Fitting an antibody to a Thermoflexus DUF1858 protein

This site mixes hydrophobic side chains, including a tryptophan and several valines and leucines, with arginines and glutamates. A binder has to cover the oily surface while accommodating charges of both signs. The target is a DUF1858 domain-containing protein from Thermoflexus, possibly a single domain of it, and the binder is an antibody Fv. Every structure and outcome here is computed; none is measured.

Target: MIDPEWSIEELMERYPASREILVRYGMWCPVCTLSGLETLADAARVYGVEIERLIREIESKARASS

Starting design: VH: QVQLVQSGAEVKKPGSSVKVSCKASGGISRYSVISWVRQAPGQGLEWMGWILVGDGITNYAQKFQGRVIITADESSNTAYMELNSLKSEDTAVYYCAKLTIISERRGGYVHHPFPDIWGQGTMVTVSS VL: DIVLTQTPLSLPVSLGDQASISCRSSQSLLENYGNLALHWYLQKPGQSPKLLIYKVSNRASGVPDRFSGSGSGTDFTLKISRVEAEDLGVYFCSQFGRTSEQTFGAGTKLELK

Co-folded model of the target and the binder:
């Protein structure tokens, strides 16, 4: 279960598939040193991305990767 | 200081493939993003795709999806762009560019990528 | 995809003239609270493009202060207060879109009358 209050760094550690999804949404967090300072909820809010959809896409991608 | 040095000019026949290399003299890291952009004679700039080096994550322009393959080799500090099934309209100068990403705070963080360092370009001529 | 429309496509000038180049985006660049930004490049004959202005109004290193950028929403402008011979070439605007695609305007050729 993805927690919206995880840092982006924590999300990427637990769900590596999230990197591709984030960058494809224009969220360049995966390529910067600030990912430990941002939560998933804050990033979704700043970028205007619906967080439930984002979480579903990350979880779906992770399952498809086995 | 980073410089991007591209492979030399190529002359190709229709239906063949070309692979252009882009070597970073200051190195590339797993966090580097290399973009590929082409310019037909007398025309504007056309984005082809980019690669995030460490993960190998790519994003291709829809026009080139299925024909372009972008790869990177972090150990040799080199990115590659391969374009298949060449046609005469693929005659162009092909550029690589390294993105710079600037972050700013707006309640959270906003990240702005842009091509900053450009290679010298590689002329690819496709003719029968 | 975002379309960037530059006007004019050709801008004939005399040295010392003030020049102004427009770039209009098919979508607002303030969507997603400023995650979209507009950049300007100069391509001199036989050379690769070089960064001129990033994030609307910030001059790249070594760019003279006669260059200025402005704009918001869908309308952006690059101004040159006094054109010098080294400023001649093709100017492109550029941005990254919502799905991280790059887009360029068609270019504006700054040339002598």
């Amino acid at each position: 279960m993805i927690d919206p209050e995880w840092s982006i760094e924590e999300l990427m550690e637990r769900y590596p598939a999230s990197r591709e999804i984030l960058v494809r949404y224009g969220m360049w967090c995966p390529v910067c040193t600030l990912s430990g300072l941002e939560t998933l909820a804050d990033a979704a809010r700043v970028y205007g991305v619906e967080i439930e959809r984002l979480i579903r896409e990350i979880e779906s991608k992770a399952r498809a990767s086995s | 200081q980073v410089q991007l040095v591209q492979s030399g000019a190529e002359v190709k026949k229709p239906g063949s493939s070309v692979k252009v290399s882009c070597k970073a003299s200051g190195g590339i890291s797993r966090y580097s993003v290399i973009s590929w952009v082409r310019q037909a004679p007398g025309q504007g700039l056309e984005w082809m795709g980019w690669i995030l080096v460490g993960d190998g994550i790519t994003n291709y322009a829809q026009k080139f999806q299925g024909r372009v393959i972008i790869t990177a080799d972090e150990s040799s500090n080199t990115a590659y762009m391969e374009l298949n099934s060449l046609k005469s309209e693929d005659t162009a100068v092909y550029y690589c560019a390294k993105l710079t990403i600037i972050s700013e705070r707006r309640g959270g963080y906003v990240h702005h990528p842009f091509p900053d360092i450009w290679g010298q370009g590689t002329m690819v001529t496709v003719s029968s | 995809d975002i379309v960037l429309t530059q006007t004019p496509l050709s801008l004939p000038v005399s040295l010392g003239d003030q020049a102004s180049i427009s770039c209009r985006s098919s979508q607002s660049l303030l969507e997603n609270y400023g995650n979209l930004a507009l950049h300007w490049y100069l391509q001199k004959p036989g050379q690769s493009p070089k960064l001129l202005i990033y994030k609307v109004s910030n001059r790249a290193s070594g760019v003279p202060d006669r260059f200025s950028g402005s704009g918001s929403g869908t309308d952006f402008t690059l101004k040159i207060s006094r054109v010098e011979a080294e400023d001649l070439g093709v100017y492109f605007c550029s941005q990254f879109g919502r799905t991280s695609e790059q887009t360029f305007g068609a270019g504006t050729k700054l040339e002598l009358k």

Numbering runs sequentially along each chain. Binder residues are marked VH or VL, and all others belong to the target. Each round makes one or more swaps in the parent sequence, the best design so far, and is judged against it.

Q: Round 1 tries VH Asp55Phe in CDR-H2. What happens?

A: It ranks level with the parent sequence, which stays. The salt bridge to Arg19 gives way to phenylalanine packing on the same arginine, and VH Arg30 is no longer close to that like charge. These changes may offset one another.

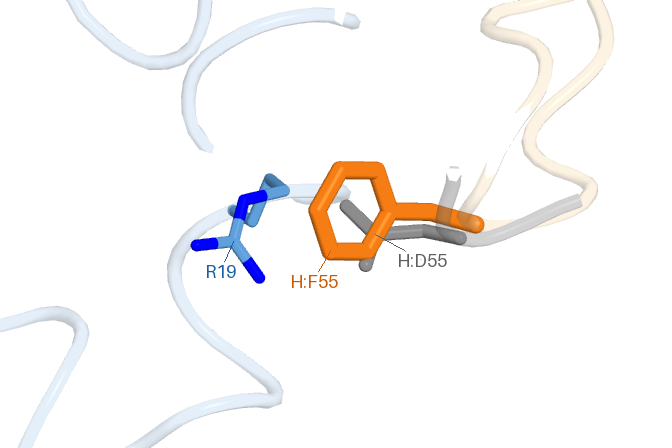
VH Asp55Phe beside Arg19, with the old side chain gray, the new one orange and the target's residues blue. Throughout, dashed lines are the polar contacts of just the one model drawn; the description keeps to bonds found in a majority of the models.

Q: How does round 2 fare with VH Ile57Thr and VL Ser100Tyr?

A: It ranks far lower and is dropped. VH Ile57 in CDR-H2 lies against Arg19 and Glu20, while VL Ser100 in CDR-L3 touches Trp28 and hydrogen-bonds to the backbone of Val23 and Gly26. The variant cannot be placed reliably. Lost packing or crowding by tyrosine could be responsible, but the swaps cannot be separated.

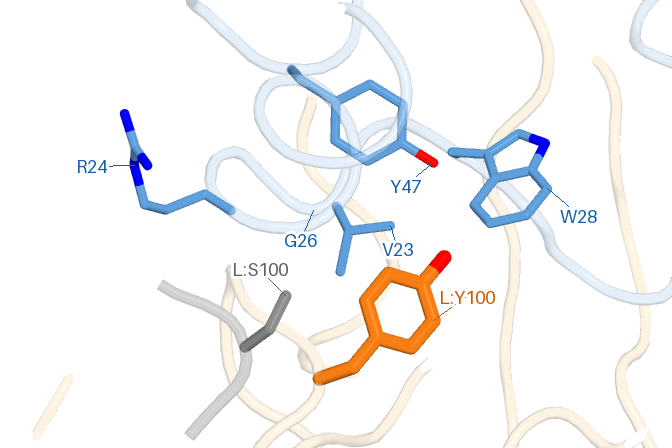
VL Ser100Tyr with Val23, Arg24, Gly26, Trp28 and Tyr47.

Q: What does VL Tyr33Trp in CDR-L1 do in round 3?

A: The modelled interaction hardly changes, so tyrosine stays. Either ring rests on Val46, and the larger one finds no new partner.

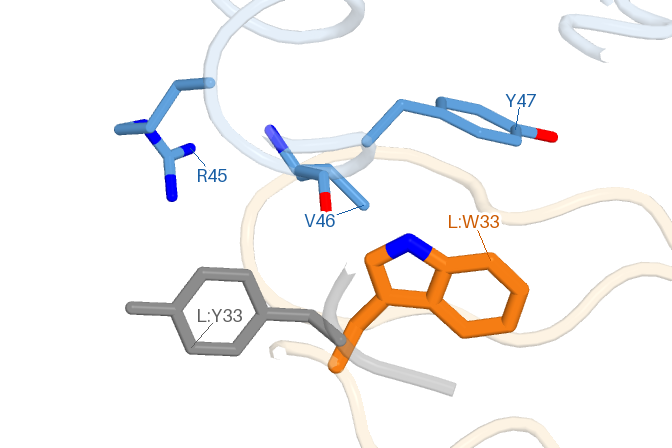
VL Tyr33Trp near Arg45, Val46 and Tyr47.

Q: Round 4 combines VH Ile57Arg with VH Arg106Pro. What is the result?

A: The pair is predicted to destabilize the complex severely and is discarded. VH Ile57 packs against Arg19 and Glu20, whereas VH Arg106 in CDR-H3 only grazes Val46. No dependable binding arrangement emerges, and this round alone cannot apportion the loss.

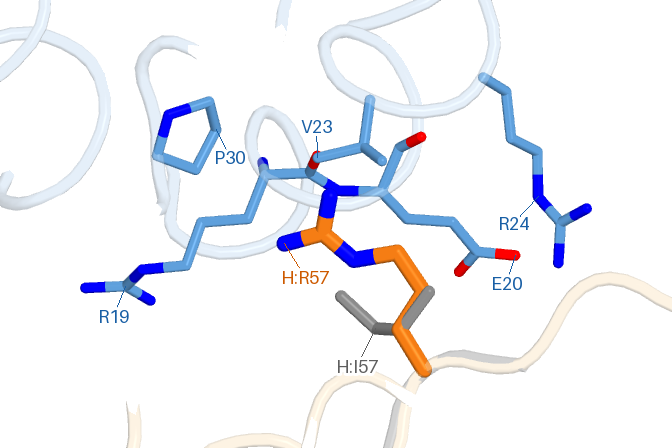
VH Ile57Arg, laid onto the earlier design's pose, with Arg19, Glu20, Val23, Arg24 and Pro30.

Q: What follows from VH Leu99Asn in CDR-H3, in round 5?

A: The modelled interaction gets much weaker, so leucine stays. It packs against Trp28 in the parent sequence, while the variant's position on the target is uncertain. A polar amide is probably a poor substitute for hydrocarbon beside that ring.

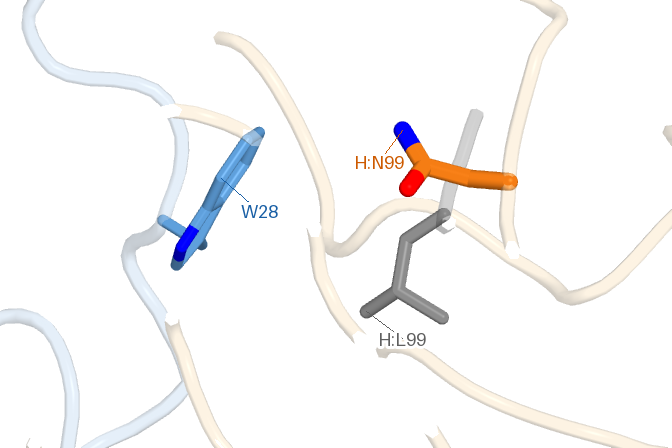
VH Leu99Asn next to Trp28.

Q: Where does round 6 rank, with VH Leu52Asn and VH Leu99Tyr?

A: Lower, and neither swap is kept. VH Leu52 in CDR-H2 covers Val31, and VH Leu99 meets Trp28. The new contacts cannot be trusted because the placement is unsure. Added polarity at one position or bulk at the other may disturb the fit.

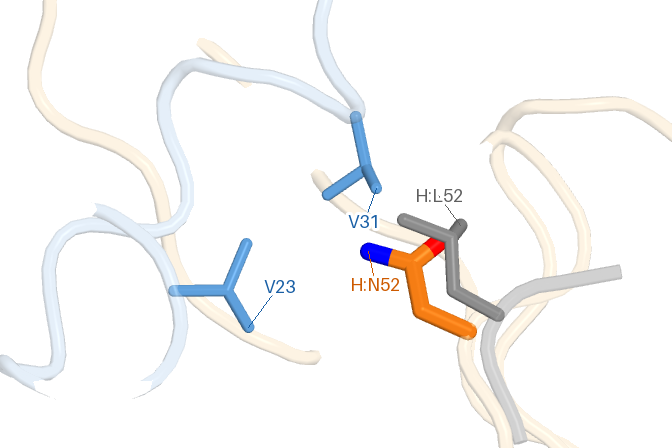
VH Leu52Asn, laid onto the earlier design's pose, with Val23 and Val31.

Q: Round 7 makes VH His111Trp in CDR-H3. How does it compare?

A: It ranks about the same, and histidine is retained. Both residues pack against Trp28, Cys29, Cys32 and Tyr47 and form a backbone hydrogen bond with Tyr47. Tryptophan also reaches Met27 and Leu34 but gives up the hydrogen bond to Glu38, while VL Phe96 and VL Ser100 lose touch with Trp28. Gains and losses seem to cancel.

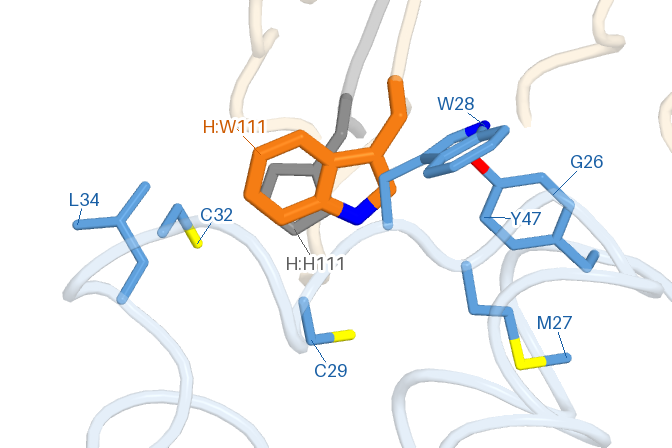
VH His111Trp among Met27, Trp28, Cys29, Cys32, Leu34 and Tyr47.

Q: What does VH Ile57Arg do by itself in round 8?

A: It ranks far lower and is rejected, so this swap is enough to account for round 4. The isoleucine's packing on Arg19 and Glu20 is replaced by no trustworthy placement. Although arginine might pair with Glu20, it brings a long, positive side chain near Arg19 and Arg24, where compact hydrocarbon apparently fits better.

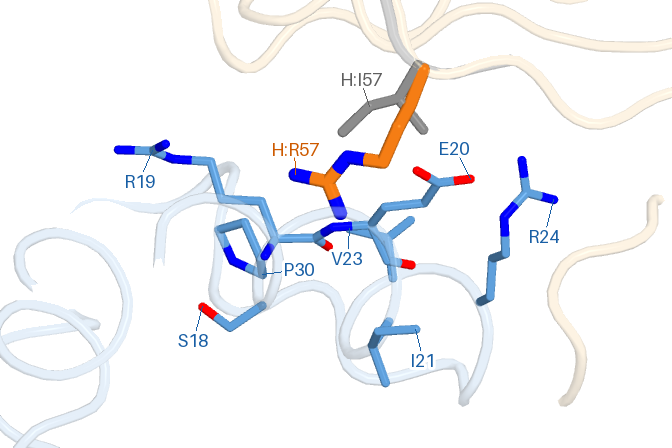
VH Ile57Arg, laid onto the earlier design's pose, with Arg19, Glu20, Val23 and Arg24.

Q: How does VL Asn35Glu in CDR-L1 affect round 9?

A: Predicted stability is essentially unchanged, and the parent sequence stands. Neither side chain makes lasting contact with the target, so the added charge has no evident partner.

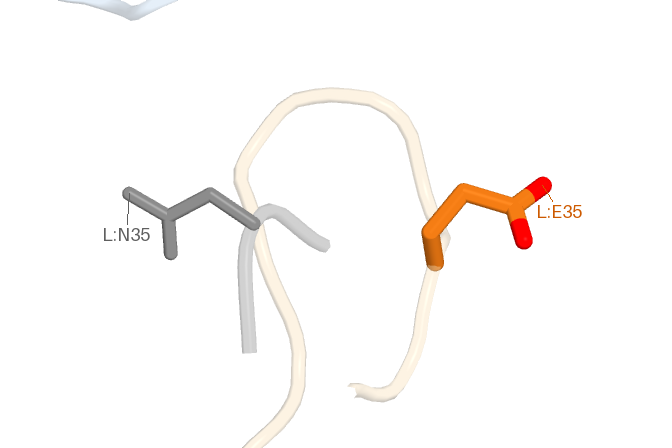
VL Asn35Glu, with the old binder laid onto the new pose and no target residue close enough to draw.

Q: Round 10 tests VH Pro113Thr in CDR-H3. What comes of it?

A: The two designs rank alike, and proline remains. Threonine also packs against Trp28. VH Ile101 joins it there as VL Phe96 and VL Ser100 fall away, suggesting that the ring can be covered in more than one way.

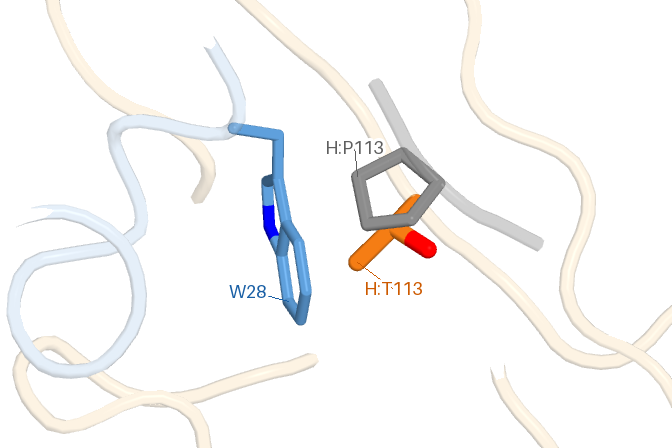
VH Pro113Thr beside Trp28.

Q: What about VH Val110Lys in CDR-H3, in round 11?

A: The modelled interaction holds steady, and the swap is not adopted. Valine only brushes Val46 and Tyr47. Lysine packs against Val46, and VH Gly107 gains a backbone hydrogen bond with Arg45, but these extra contacts bring no clear benefit.

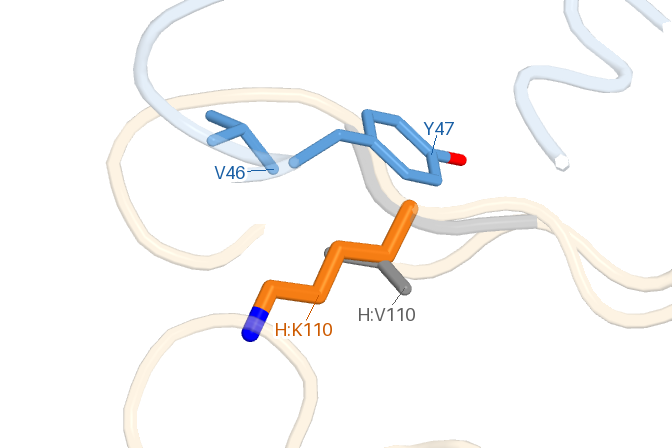
VH Val110Lys near Val46 and Tyr47.

Q: Round 12 introduces VH Arg30Ala in CDR-H1. What is the outcome?

A: The swap is predicted to stabilize the complex and enters the parent sequence. The arginine sits close to the target's Arg19, positive against positive. Alanine makes no steady contact, so the gain probably comes from relieving repulsion.

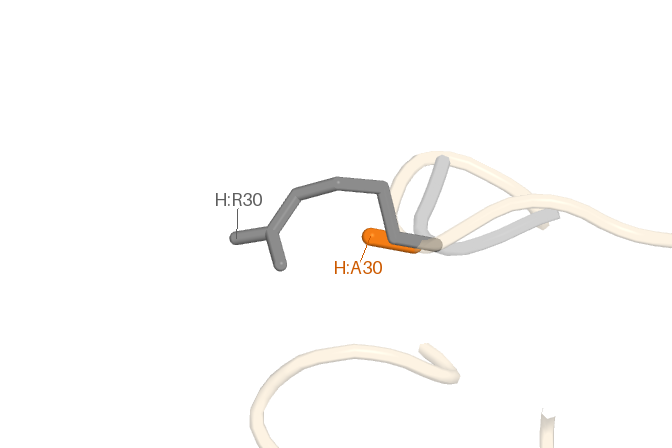
VH Arg30Ala, with no target residue close enough to draw.

Q: How does round 13 turn out, with VH Tyr31Ser and VL Glu31Pro?

A: It ranks higher, and both swaps are carried forward. In CDR-H1, the tyrosine only skims Arg19, Pro30 and Val31, and serine keeps a light touch on Val31. In CDR-L1, a glutamate with no regular partner becomes a proline resting against Tyr47. That packing or a stiffer loop could help, but neither swap is tested alone.

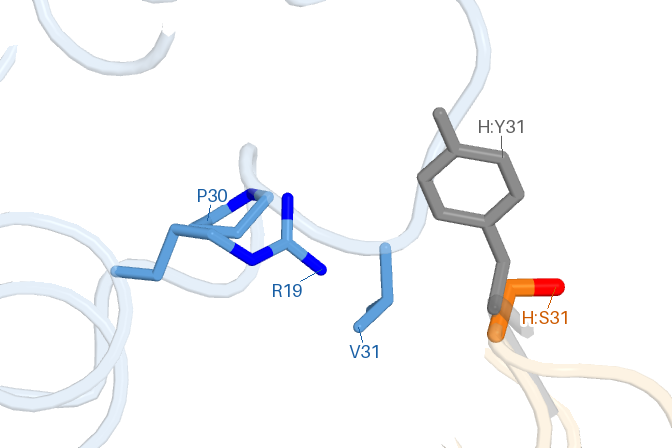
VH Tyr31Ser with Arg19, Pro30 and Val31.

Q: What does VL Thr99Tyr in CDR-L3 do in round 14?

A: The ranking scarcely moves, so threonine stays. A glancing contact with Arg24 is exchanged for packing against Tyr25, which seems to be worth little.

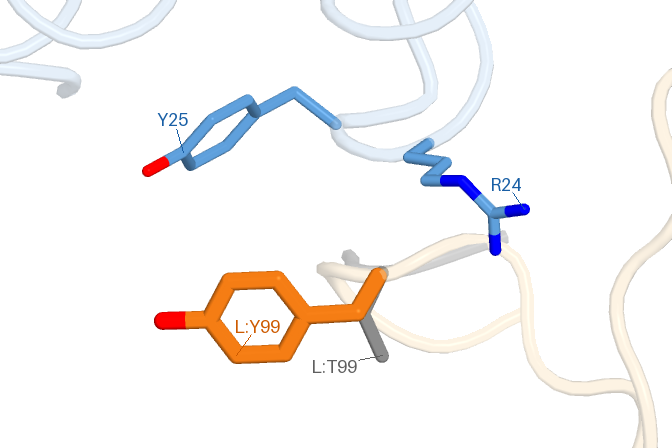
VL Thr99Tyr near Arg24 and Tyr25.

Q: Round 15 makes VH Leu52Tyr. Where does that leave the complex?

A: The modelled interaction gets weaker, and leucine is kept. Tyrosine leaves Val31, packs against Val23 and hydrogen-bonds to the backbone of Trp28, while VH Asp55 loses its packing on Arg19. Taken with round 6, this suggests that leucine's nonpolar fit to Val31 matters more than an added polar group.

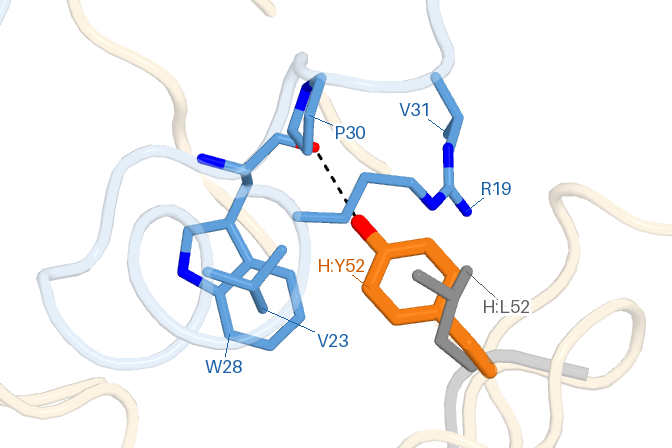
VH Leu52Tyr with Arg19, Val23, Trp28, Pro30 and Val31.

Q: What is the effect of VH Tyr109Ile in CDR-H3, in round 16?

A: It ranks far higher and becomes the parent sequence. Tyrosine spans Leu34, Leu37 and Glu38, while isoleucine keeps Leu34 and Glu38. VH Arg105 takes over Leu37, VH Ser103 meets Cys32, and VH His111 reaches Met27, though it loses its hydrogen bond to Glu38. The smaller side chain may let the loop settle more closely onto the target.

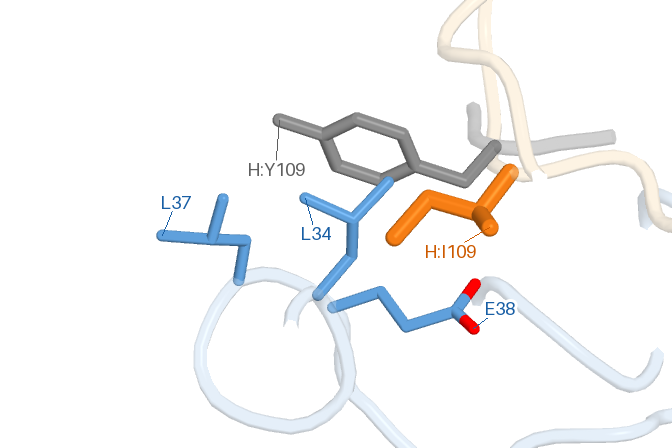
VH Tyr109Ile with Leu34, Leu37 and Glu38.

Q: Round 17 pairs VH Ile101Leu with VL Ser100Ala. How does it do?

A: The pair is predicted to destabilize the complex greatly and is set aside. In CDR-H3, leucine keeps isoleucine's contacts with Trp28 and Val31 and adds Cys32, but VH Ser103 and VH Arg105 lose theirs with Cys32 and Leu37. Alanine touches Trp28 instead of Arg24 and lacks the hydroxyl that bonds to the backbone of Val23 and Gly26. Losing those bonds is a plausible cause, though the swaps are not separated.

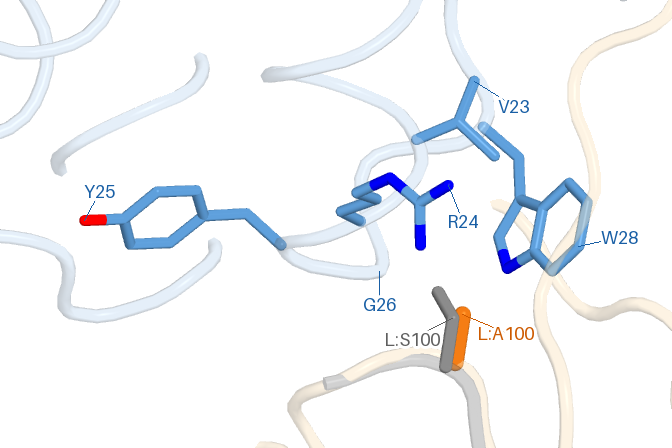
VL Ser100Ala with Val23, Arg24, Tyr25, Gly26 and Trp28.

The best design overall comes from round 16. It carries VH Arg30Ala, VH Tyr31Ser, VH Tyr109Ile and VL Glu31Pro, ranks far higher than the start, and has a confidently predicted interface.

Final design: VH: QVQLVQSGAEVKKPGSSVKVSCKASGGISASSVISWVRQAPGQGLEWMGWILVGDGITNYAQKFQGRVIITADESSNTAYMELNSLKSEDTAVYYCAKLTIISERRGGIVHHPFPDIWGQGTMVTVSS VL: DIVLTQTPLSLPVSLGDQASISCRSSQSLLPNYGNLALHWYLQKPGQSPKLLIYKVSNRASGVPDRFSGSGSGTDFTLKISRVEAEDLGVYFCSQFGRTSEQTFGAGTKLELK

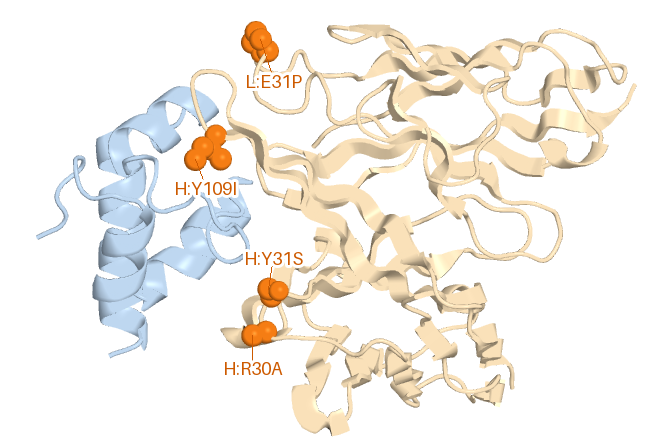
The final complex, with the target pale blue, the binder pale orange and side chains that differ from the start shown as orange spheres.

The predictions favor a largely nonpolar surround for the target's Trp28, supplied by VH Val33, VH Trp50, VH Ile101, VH His111 and VH Pro113. VH position 111 accepts histidine or tryptophan, and VH position 113 proline or threonine. They also favor aliphatic side chains: VH Leu52 against Val31, VH Ile57 against Arg19 and Glu20, and VH Ile109 against Leu34 and Glu38. VH Leu99 is worth keeping, although its Trp28 contact is not prominent in the final model.

Among polar contacts, VL Ser100 looks best left small and able to hydrogen-bond to the target's backbone, with the caveat that it is never changed alone. The salt bridge from VH Asp55 can be traded for aromatic packing. The predictions disfavor arginine near Arg19 at VH positions 30 and 57, asparagine at VH position 99, and tyrosine at VH positions 52 and 109.